# Editing a nanobody against a methionyl/leucyl tRNA synthetase domain-containing protein

The target was a methionyl/leucyl tRNA synthetase domain-containing protein from unclassified Elusimicrobiota, possibly a single domain of it. The site comprised a helix bearing hydrophobic and aromatic residues, the adjacent strands and several loops with charged side chains. All structures and outcomes described here were computed, not measured.

Target sequence: MFRVEVKCPRCGKSLMDKKHLIDGKPSIAVKLTYAGKNAMLYLSSIYGSYSVRTDLNIPKSKIAGFRCPHCDADLKSTRKCDICNAQMVAFDLKEGGQVQICSRRGCKKHIVEFENPQTELEAFYKSYIKAYGE

Starting nanobody (VHH): QVQLQESGGGVVGPGGSLRLACAFSGRNISDFAMAWFRQTPGEERDFVAAIGALSRKTSYGDFVEGRFTITRDNAKNTVNLQMNFLKPEDTADYYCAALDLGGEHFGELYWGQGTQVTVSS

Modelled complex:
Amino acid sequence: MFRVEVKCPRCGKSLMDKKHLIDGKPSIAVKLTYAGKNAMLYLSSIYGSYSVRTDLNIPKSKIAGFRCPHCDADLKSTRKCDICNAQMVAFDLKEGGQVQICSRRGCKKHIVEFENPQTELEAFYKSYIKAYGE
Amino acid sequence: QVQLQESGGGVVGPGGSLRLACAFSGRNISDFAMAWFRQTPGEERDFVAAIGALSRKTSYGDFVEGRFTITRDNAKNTVNLQMNFLKPEDTADYYCAALDLGGEHFGELYWGQGTQVTVSS
């Protein structure tokens, strides 16, 4: 379990919100849109948690819009979810790399990639060797 | 279940070229950072090259010195390593590796069986 801090991929401003806690930590705050309505969405910053808070009622299986609350940029990426074919939503990690989540309500698809592939691969290789001495 | 199968190894003279391929199956390769490592007997595996899943950013071990190029083709579920200007020091077993970047399986590392590259005069 780890916590992520994210920023808008377009304007670079932090998406963390200390005033709205989810799972006891600052949330990731974005503007959620559906059927001509919008509201704020607060997501847990704990990786693997699906805890959220929003006043916008979106039926299960429907695709929502995601926008930056600071610059109003569309946060959807060009990547399609391989489970349900909805567009993914992208956030930049504060320290480099990216997180993506699915835009469909109820889909749990997500992916995280840190900035440096070599550092990431070598760290997990060292963990792999330590577990059994392969 | 994720499986990796390398191919393209062989014997080549110094300064020669080889192209390694890694066939990925069982899952969607687009969720994985892909890499090549190499190993000589009695040693730990050395990092050779990696390519990201989201960023497609590439990284290379220092000894590569611009001679190798990693590429991926998500539609074909493959990763390749083009190796040019090969040296005797590049002789090793080359392993394809896949790092799961998604969901509950984040951080799981999968390996192929390896393919031997021998650079000899």
């Amino acid at each position: 379990m780890f916590r992520v801090e994210v920023k808008c991929p377009r304007c670079g401003k932090s998406l963390m919100d200390k005033k709205h806690l989810i799972d006891g930590k600052p949330s990731i705050a974005v503007k959620l849109t559906y059927a001509g309505k919008n509201a704020m969405l607060y997501l847990s910053s704990i990786y693997g948690s699906y805890s959220v808070r929003t006043d916008l009622n979106i039926p299960k299986s429907k695709i929502a819009g995601f926008r930056c609350p600071h610059c109003d940029a569309d946060l959807k990426s060009t990547r399609k979810c391989d489970i349900c074919n909805a567009q993914m939503v992208a956030f930049d990690l504060k320290e480099g790399g990216q997180v993506q989540i699915c835009s469909r309500r109820g889909c749990k698809k997500h992916i995280v990639e840190f900035e440096n592939p070599q550092t990431e691969l070598e760290a997990f290789y060292k963990s792999y060797i330590k577990a059994y001495g392969e | 279940q994720v499986q990796l199968q390398e191919s393209g190894g062989g014997v080549v003279g110094p300064g020669g070229s080889l192209r390694l391929a890694c066939a990925f199956s069982g899952r969607n390769i687009s969720d994985f950072a892909m890499a090549w490592f190499r190993q000589t007997p009695g040693e730990e595996r050395d990092f050779v090259a990696a390519i990201g899943a989201l960023s497609r950013k590439t990284s290379y071990g220092d000894f590569v010195e611009g001679r190798f190029t990693i590429t991926r083709d998500n539609a074909k579920n493959t990763v390749n390593l083009q190796m040019n200007f090969l040296k005797p020091e590049d002789t090793a077993d080359y392993y394809c590796a896949a790092l799961d970047l998604g969901g509950e399986h984040f951080g799981e590392l999968y390996w192929g069986q390896g393919t031997q590259v021998t650079v000899s005069s």

Residues are numbered sequentially along each chain, not by an antibody scheme. Every edit was made in the nanobody and compared with the parent sequence, the best design up to that step.

## Step 1: L101F

L101F, in CDR3, ranked far worse. L101 had rested against target I111 and E113, pairing its backbone with V112. Phenylalanine kept these contacts and reached target E120 and Y47, but binder L109 and W111 lost Y128, and binder K57 lost P117. The ring may have disturbed the wider fit.

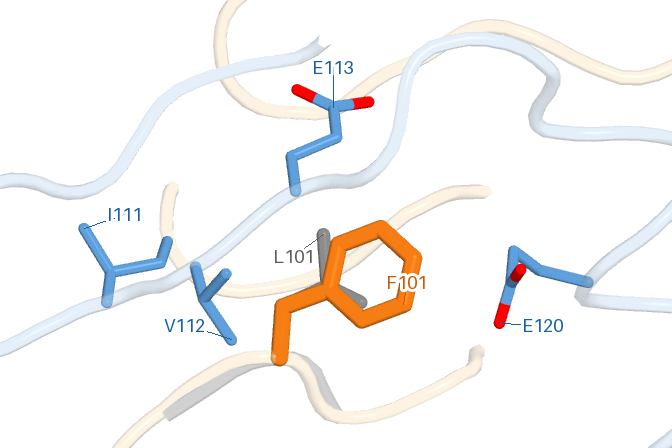
L101F beside target I111, V112, E113 and E120, with the old side chain gray, the new one orange and target residues blue. Only one of the repeated predictions is pictured each time, with dashes for its possible hydrogen bonds; the description keeps to bonds found in a majority of the models.

## Step 2: L54V

The CDR2 edit L54V left the ranking about the same and was not kept. Valine retained leucine's contacts with target Q98, I111 and E113 but fell short of R79 and Q100. Binder S59 gained a hydrogen bond to target N116, possibly offsetting the loss.

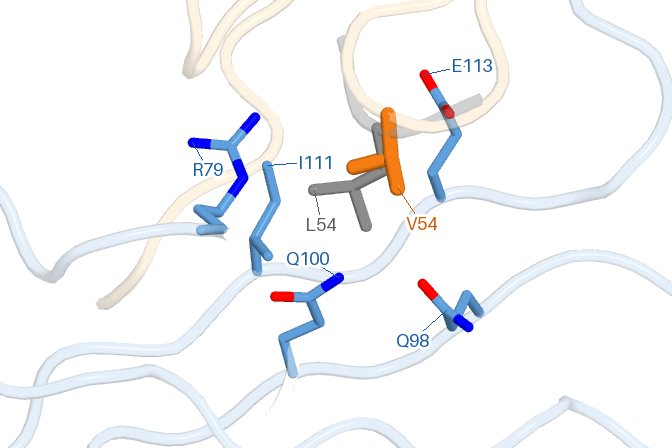
L54V with target R79, Q98, Q100, I111 and E113.

## Step 3: G52F

With G52F, in CDR2, the design ranked far worse. Glycine had only grazed target E113 and P117, whereas phenylalanine pressed against both, plus E115 and N116. Binder A35 and F47 lost their respective contacts with target L121 and E122, suggesting that the ring wedged the nanobody away from the helix.

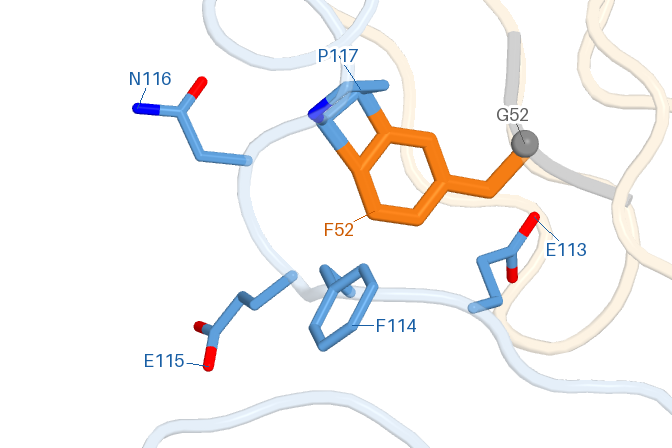
G52F alongside target residues E113 to P117.

## Step 4: S59P

S59P ranked worse. Proline kept this CDR2 position against target Q118 and added P117, but binder S30 and D31 lost their hydrogen bonds and salt bridge to target R79. Proline's rigid backbone may have shifted the neighboring loops.

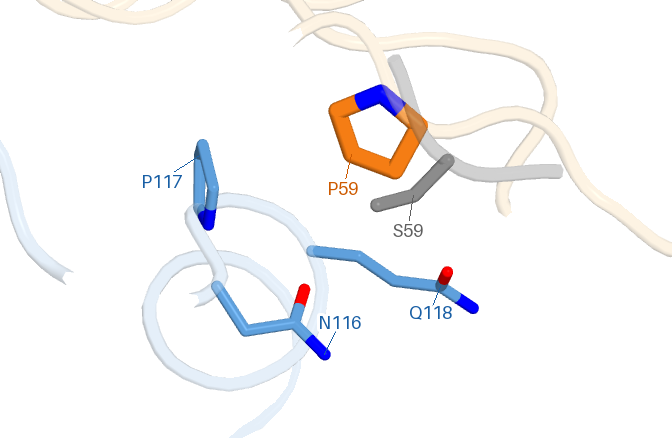
S59P near target N116, P117 and Q118.

## Step 5: L101E

L101E ranked better and became the parent sequence. Glutamate preserved leucine's contacts with target I111 and E113 and the backbone pairing with V112. Binder F47 gained contact with target L121, and binder S59 hydrogen-bonded to the backbone of Q118. These gains may have helped, but the local contacts did not explain the result, since the new negative charge lay near target E113 and E120.

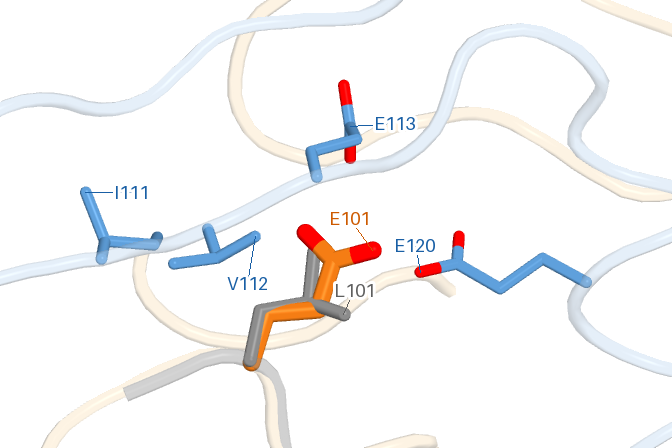
L101E with target I111, V112, E113 and E120.

## Step 6: L54Y

Introducing L54Y gave a design that ranked worse. Tyrosine still met target R79, I111 and E113 but lost Q98 and Q100. Binder E101 also lost I111, and binder S30 its backbone hydrogen bond to R79. Given that valine was tolerated, this spot probably suited an aliphatic side chain better than a large ring.

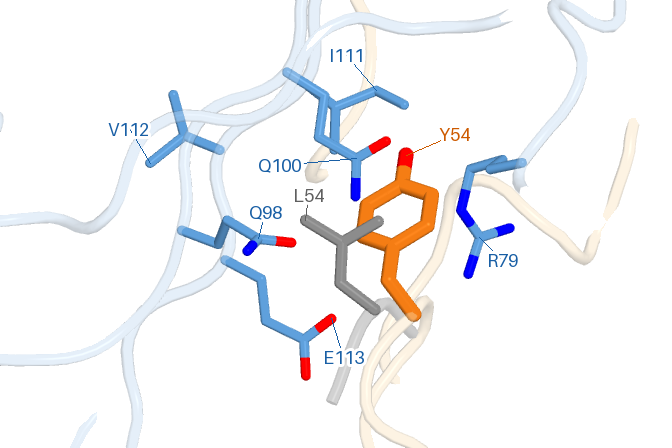
L54Y among target R79, Q98, Q100 and I111 to E113.

## Step 7: D31Y

The CDR1 edit D31Y ranked better and joined L101E in the parent sequence. Aspartate had formed salt bridges with target R79 and K109, but sat close to the similarly charged D82. Tyrosine instead lay against D82, K109 and I111 and hydrogen-bonded to the D82 backbone. Broader packing and relief from repulsion apparently outweighed the lost salt bridges.

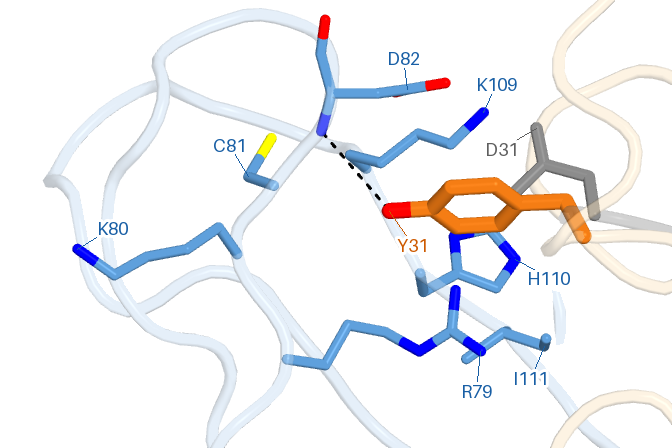
D31Y with target R79 to D82 and K109 to I111.

## Step 8: A50M

A50M, in CDR2, ranked far worse. Alanine had fitted against target P117 and L121 on the helix. With methionine, the complex could not be modelled reliably, so no new contacts could be read; a long side chain probably lacked room.

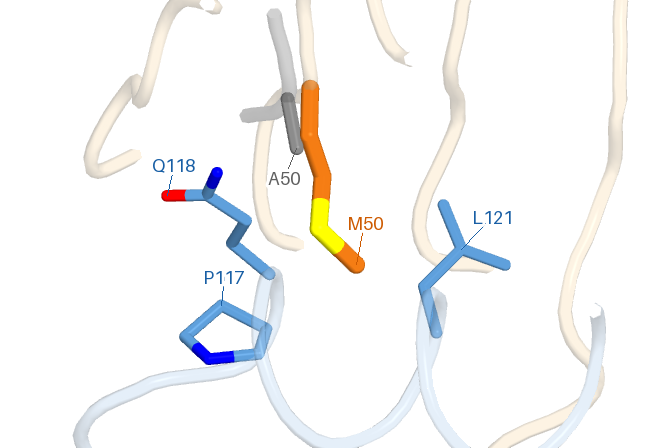
A50M by target P117, Q118 and L121.

## Step 9: K57S

After K57S, also in CDR2, the design ranked worse. Serine still touched target P117, but lysine's salt bridge to E115 disappeared. No other contact changed, so that charge pair was the likely cause.

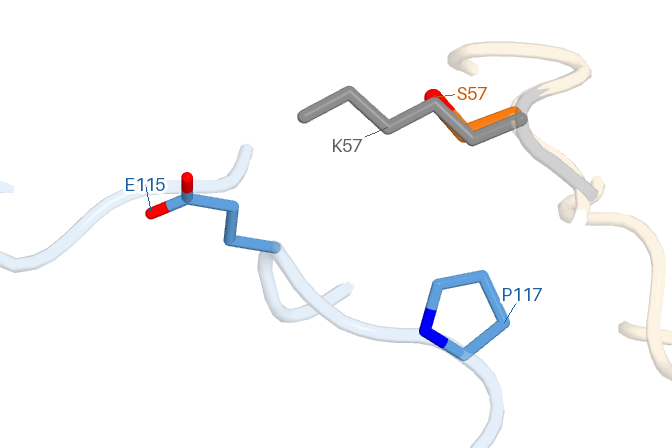
K57S with target E115 and P117.

## Step 10: A53V

A53V ranked far worse. This CDR2 residue kept its backbone hydrogen bond to target E113, and valine added packing against I111 and E113. However, binder E101 lost I111 and binder S30 lost a hydrogen bond to target R79. The branched side chain seemed to crowd its neighbors.

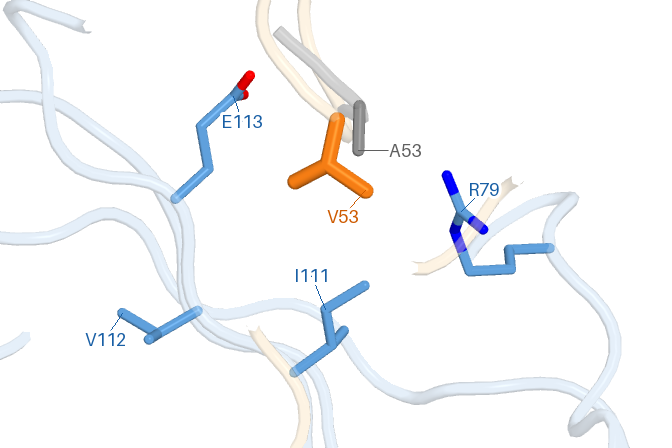
A53V beside target R79, I111, V112 and E113.

## Step 11: E101D

Shortening the CDR3 glutamate through E101D produced a design that ranked far worse. Aspartate kept the backbone pairing and the nearby like charges, but its packing shifted from target E113 to V112. The F47 and S59 contacts gained in step 5 vanished, and binder F106 lost target F114. Across the variants at 101, shape appeared to matter more than charge: leucine and glutamate fitted, unlike the shorter aspartate or bulkier phenylalanine.

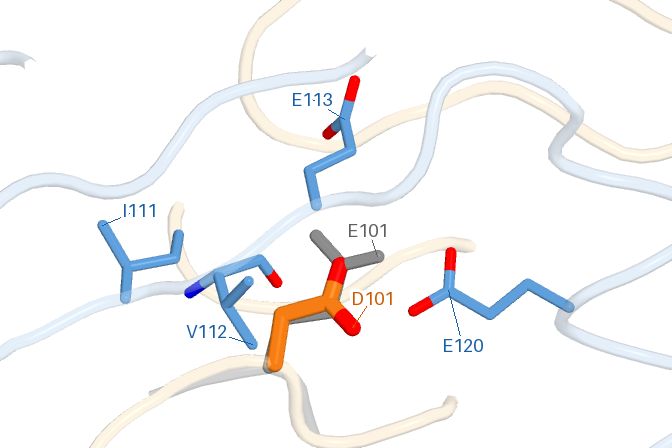
E101D with target I111, V112, E113 and E120.

## Step 12: G52F

G52F, now in the parent sequence carrying D31Y+L101E, again ranked far worse. Glycine had skimmed target E113 and P117, and this time phenylalanine yielded no trustworthy placement of the nanobody. Both results pointed to a gap too narrow for a ring.

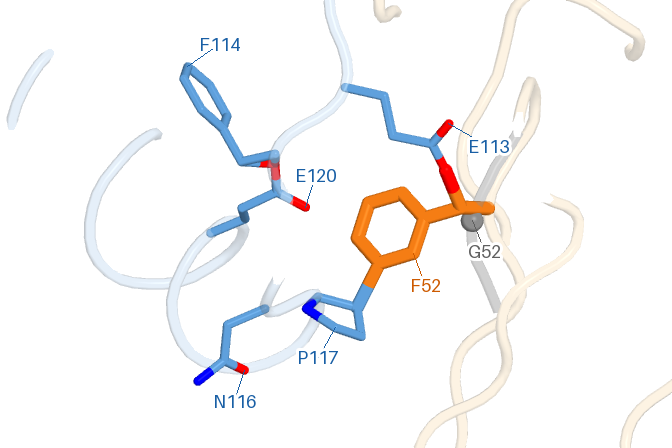
G52F near target E113, F114, N116, P117 and E120.

## Step 13: A33I

In CDR1, A33I ranked far worse. Alanine had made only faint contact with target E113, E120 and L121, while isoleucine bore against these and P117. Binder framework residues F37 and F47 lost L121, and R45 lost its packing against Y125. The added bulk likely lifted the framework off the helix.

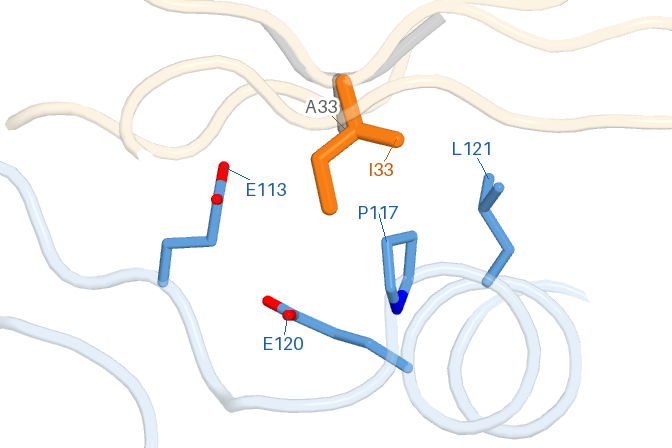
A33I with target E113, P117, E120 and L121.

## Step 14: G107V

The design with G107V ranked far worse. This CDR3 glycine had brushed target F124, and with valine the binding arrangement became too uncertain to interpret. Valine may have clashed with the helix or restricted the loop that positioned binder F106.

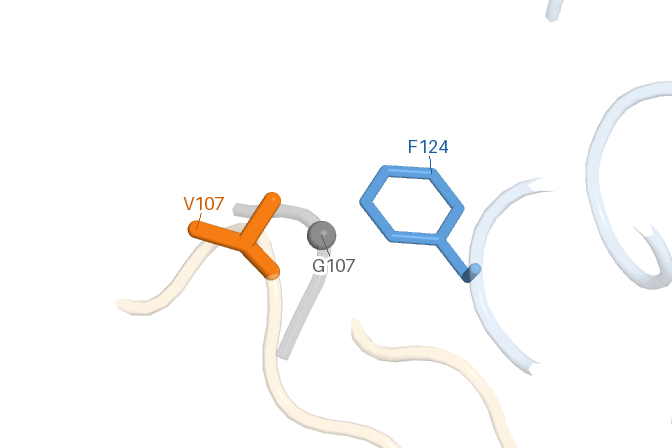
G107V next to target F124.

## Step 15: G102R

G102R, also in CDR3, ranked far worse. Glycine had lain lightly against target H110 and I111, between binder residues 101 and 103, which paired with the target strand. The arginine variant gave no dependable model of the complex, perhaps because its bulk disrupted that pairing.

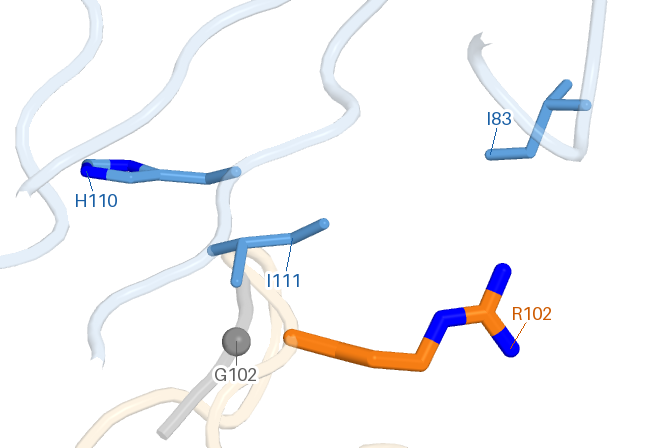
G102R with target I83, H110 and I111.

## Step 16: A35E

A35E, in CDR1, ranked far worse. Alanine had sat against target L121, whereas glutamate made only marginal contact with P117, Q118 and L121. Binder F37 and R45 both lost target Y125. A larger, charged side chain was probably ill suited to this hydrophobic face.

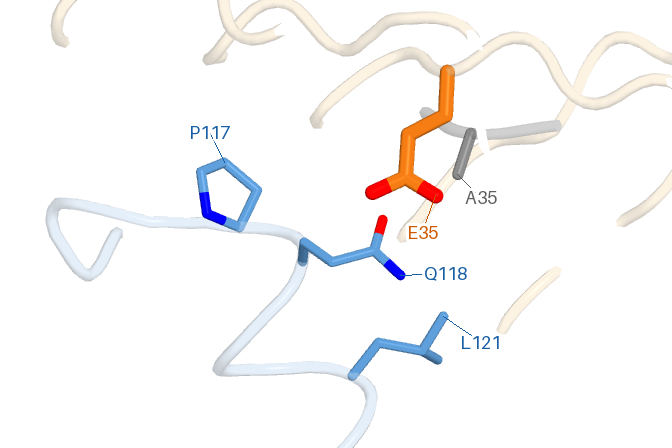
A35E beside target P117, Q118 and L121.

## The best design

The best design carried D31Y+L101E. It ranked far better than the starting nanobody, and its interface was predicted with confidence.

Final sequence: QVQLQESGGGVVGPGGSLRLACAFSGRNISYFAMAWFRQTPGEERDFVAAIGALSRKTSYGDFVEGRFTITRDNAKNTVNLQMNFLKPEDTADYYCAALDEGGEHFGELYWGQGTQVTVSS

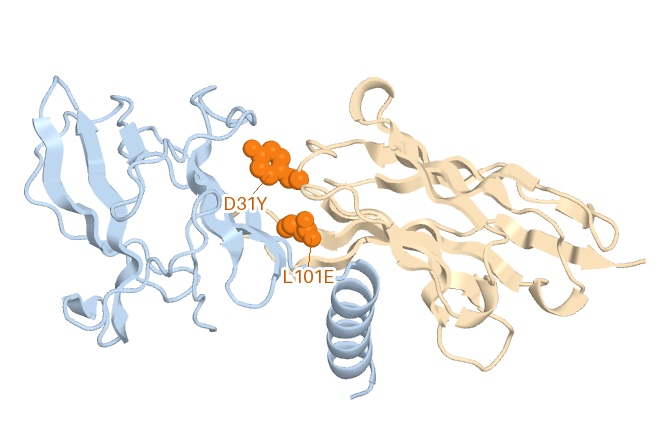
The final complex, with the target pale blue, the nanobody pale orange and the side chains that differ from the start as orange spheres.

## What the predictions favored

Hydrophobic and aromatic side chains covered the target helix. Binder F37, F47, L99, L109 and W111 together engaged target L121, F124, Y125 and Y128, while binder F106 reached a cluster including F2, Y47, F114 and F124. Along the target strand, binder residues 101 and 103 paired backbones with V112 and H110, and residues 53 to 55 hydrogen-bonded to E113. These roles came from the modelled contacts, as many of the positions were never edited.

Among the edited positions, the predictions favored tyrosine at 31, against target D82, K109 and I111, and glutamate at 101, ahead of leucine. They also favored leucine or valine at 54, lysine at 57 opposite target E115, and serine over proline at 59.

The clearest thing to avoid was added bulk at A33, A35, A50, G52, A53, G102 and G107, where every enlargement tried ranked far worse. Rings at 54 or 101 and aspartate at 101 were also disfavored. New local contacts were repeatedly a poor trade when they cost the nanobody its modelled contacts with the helix or with target R79.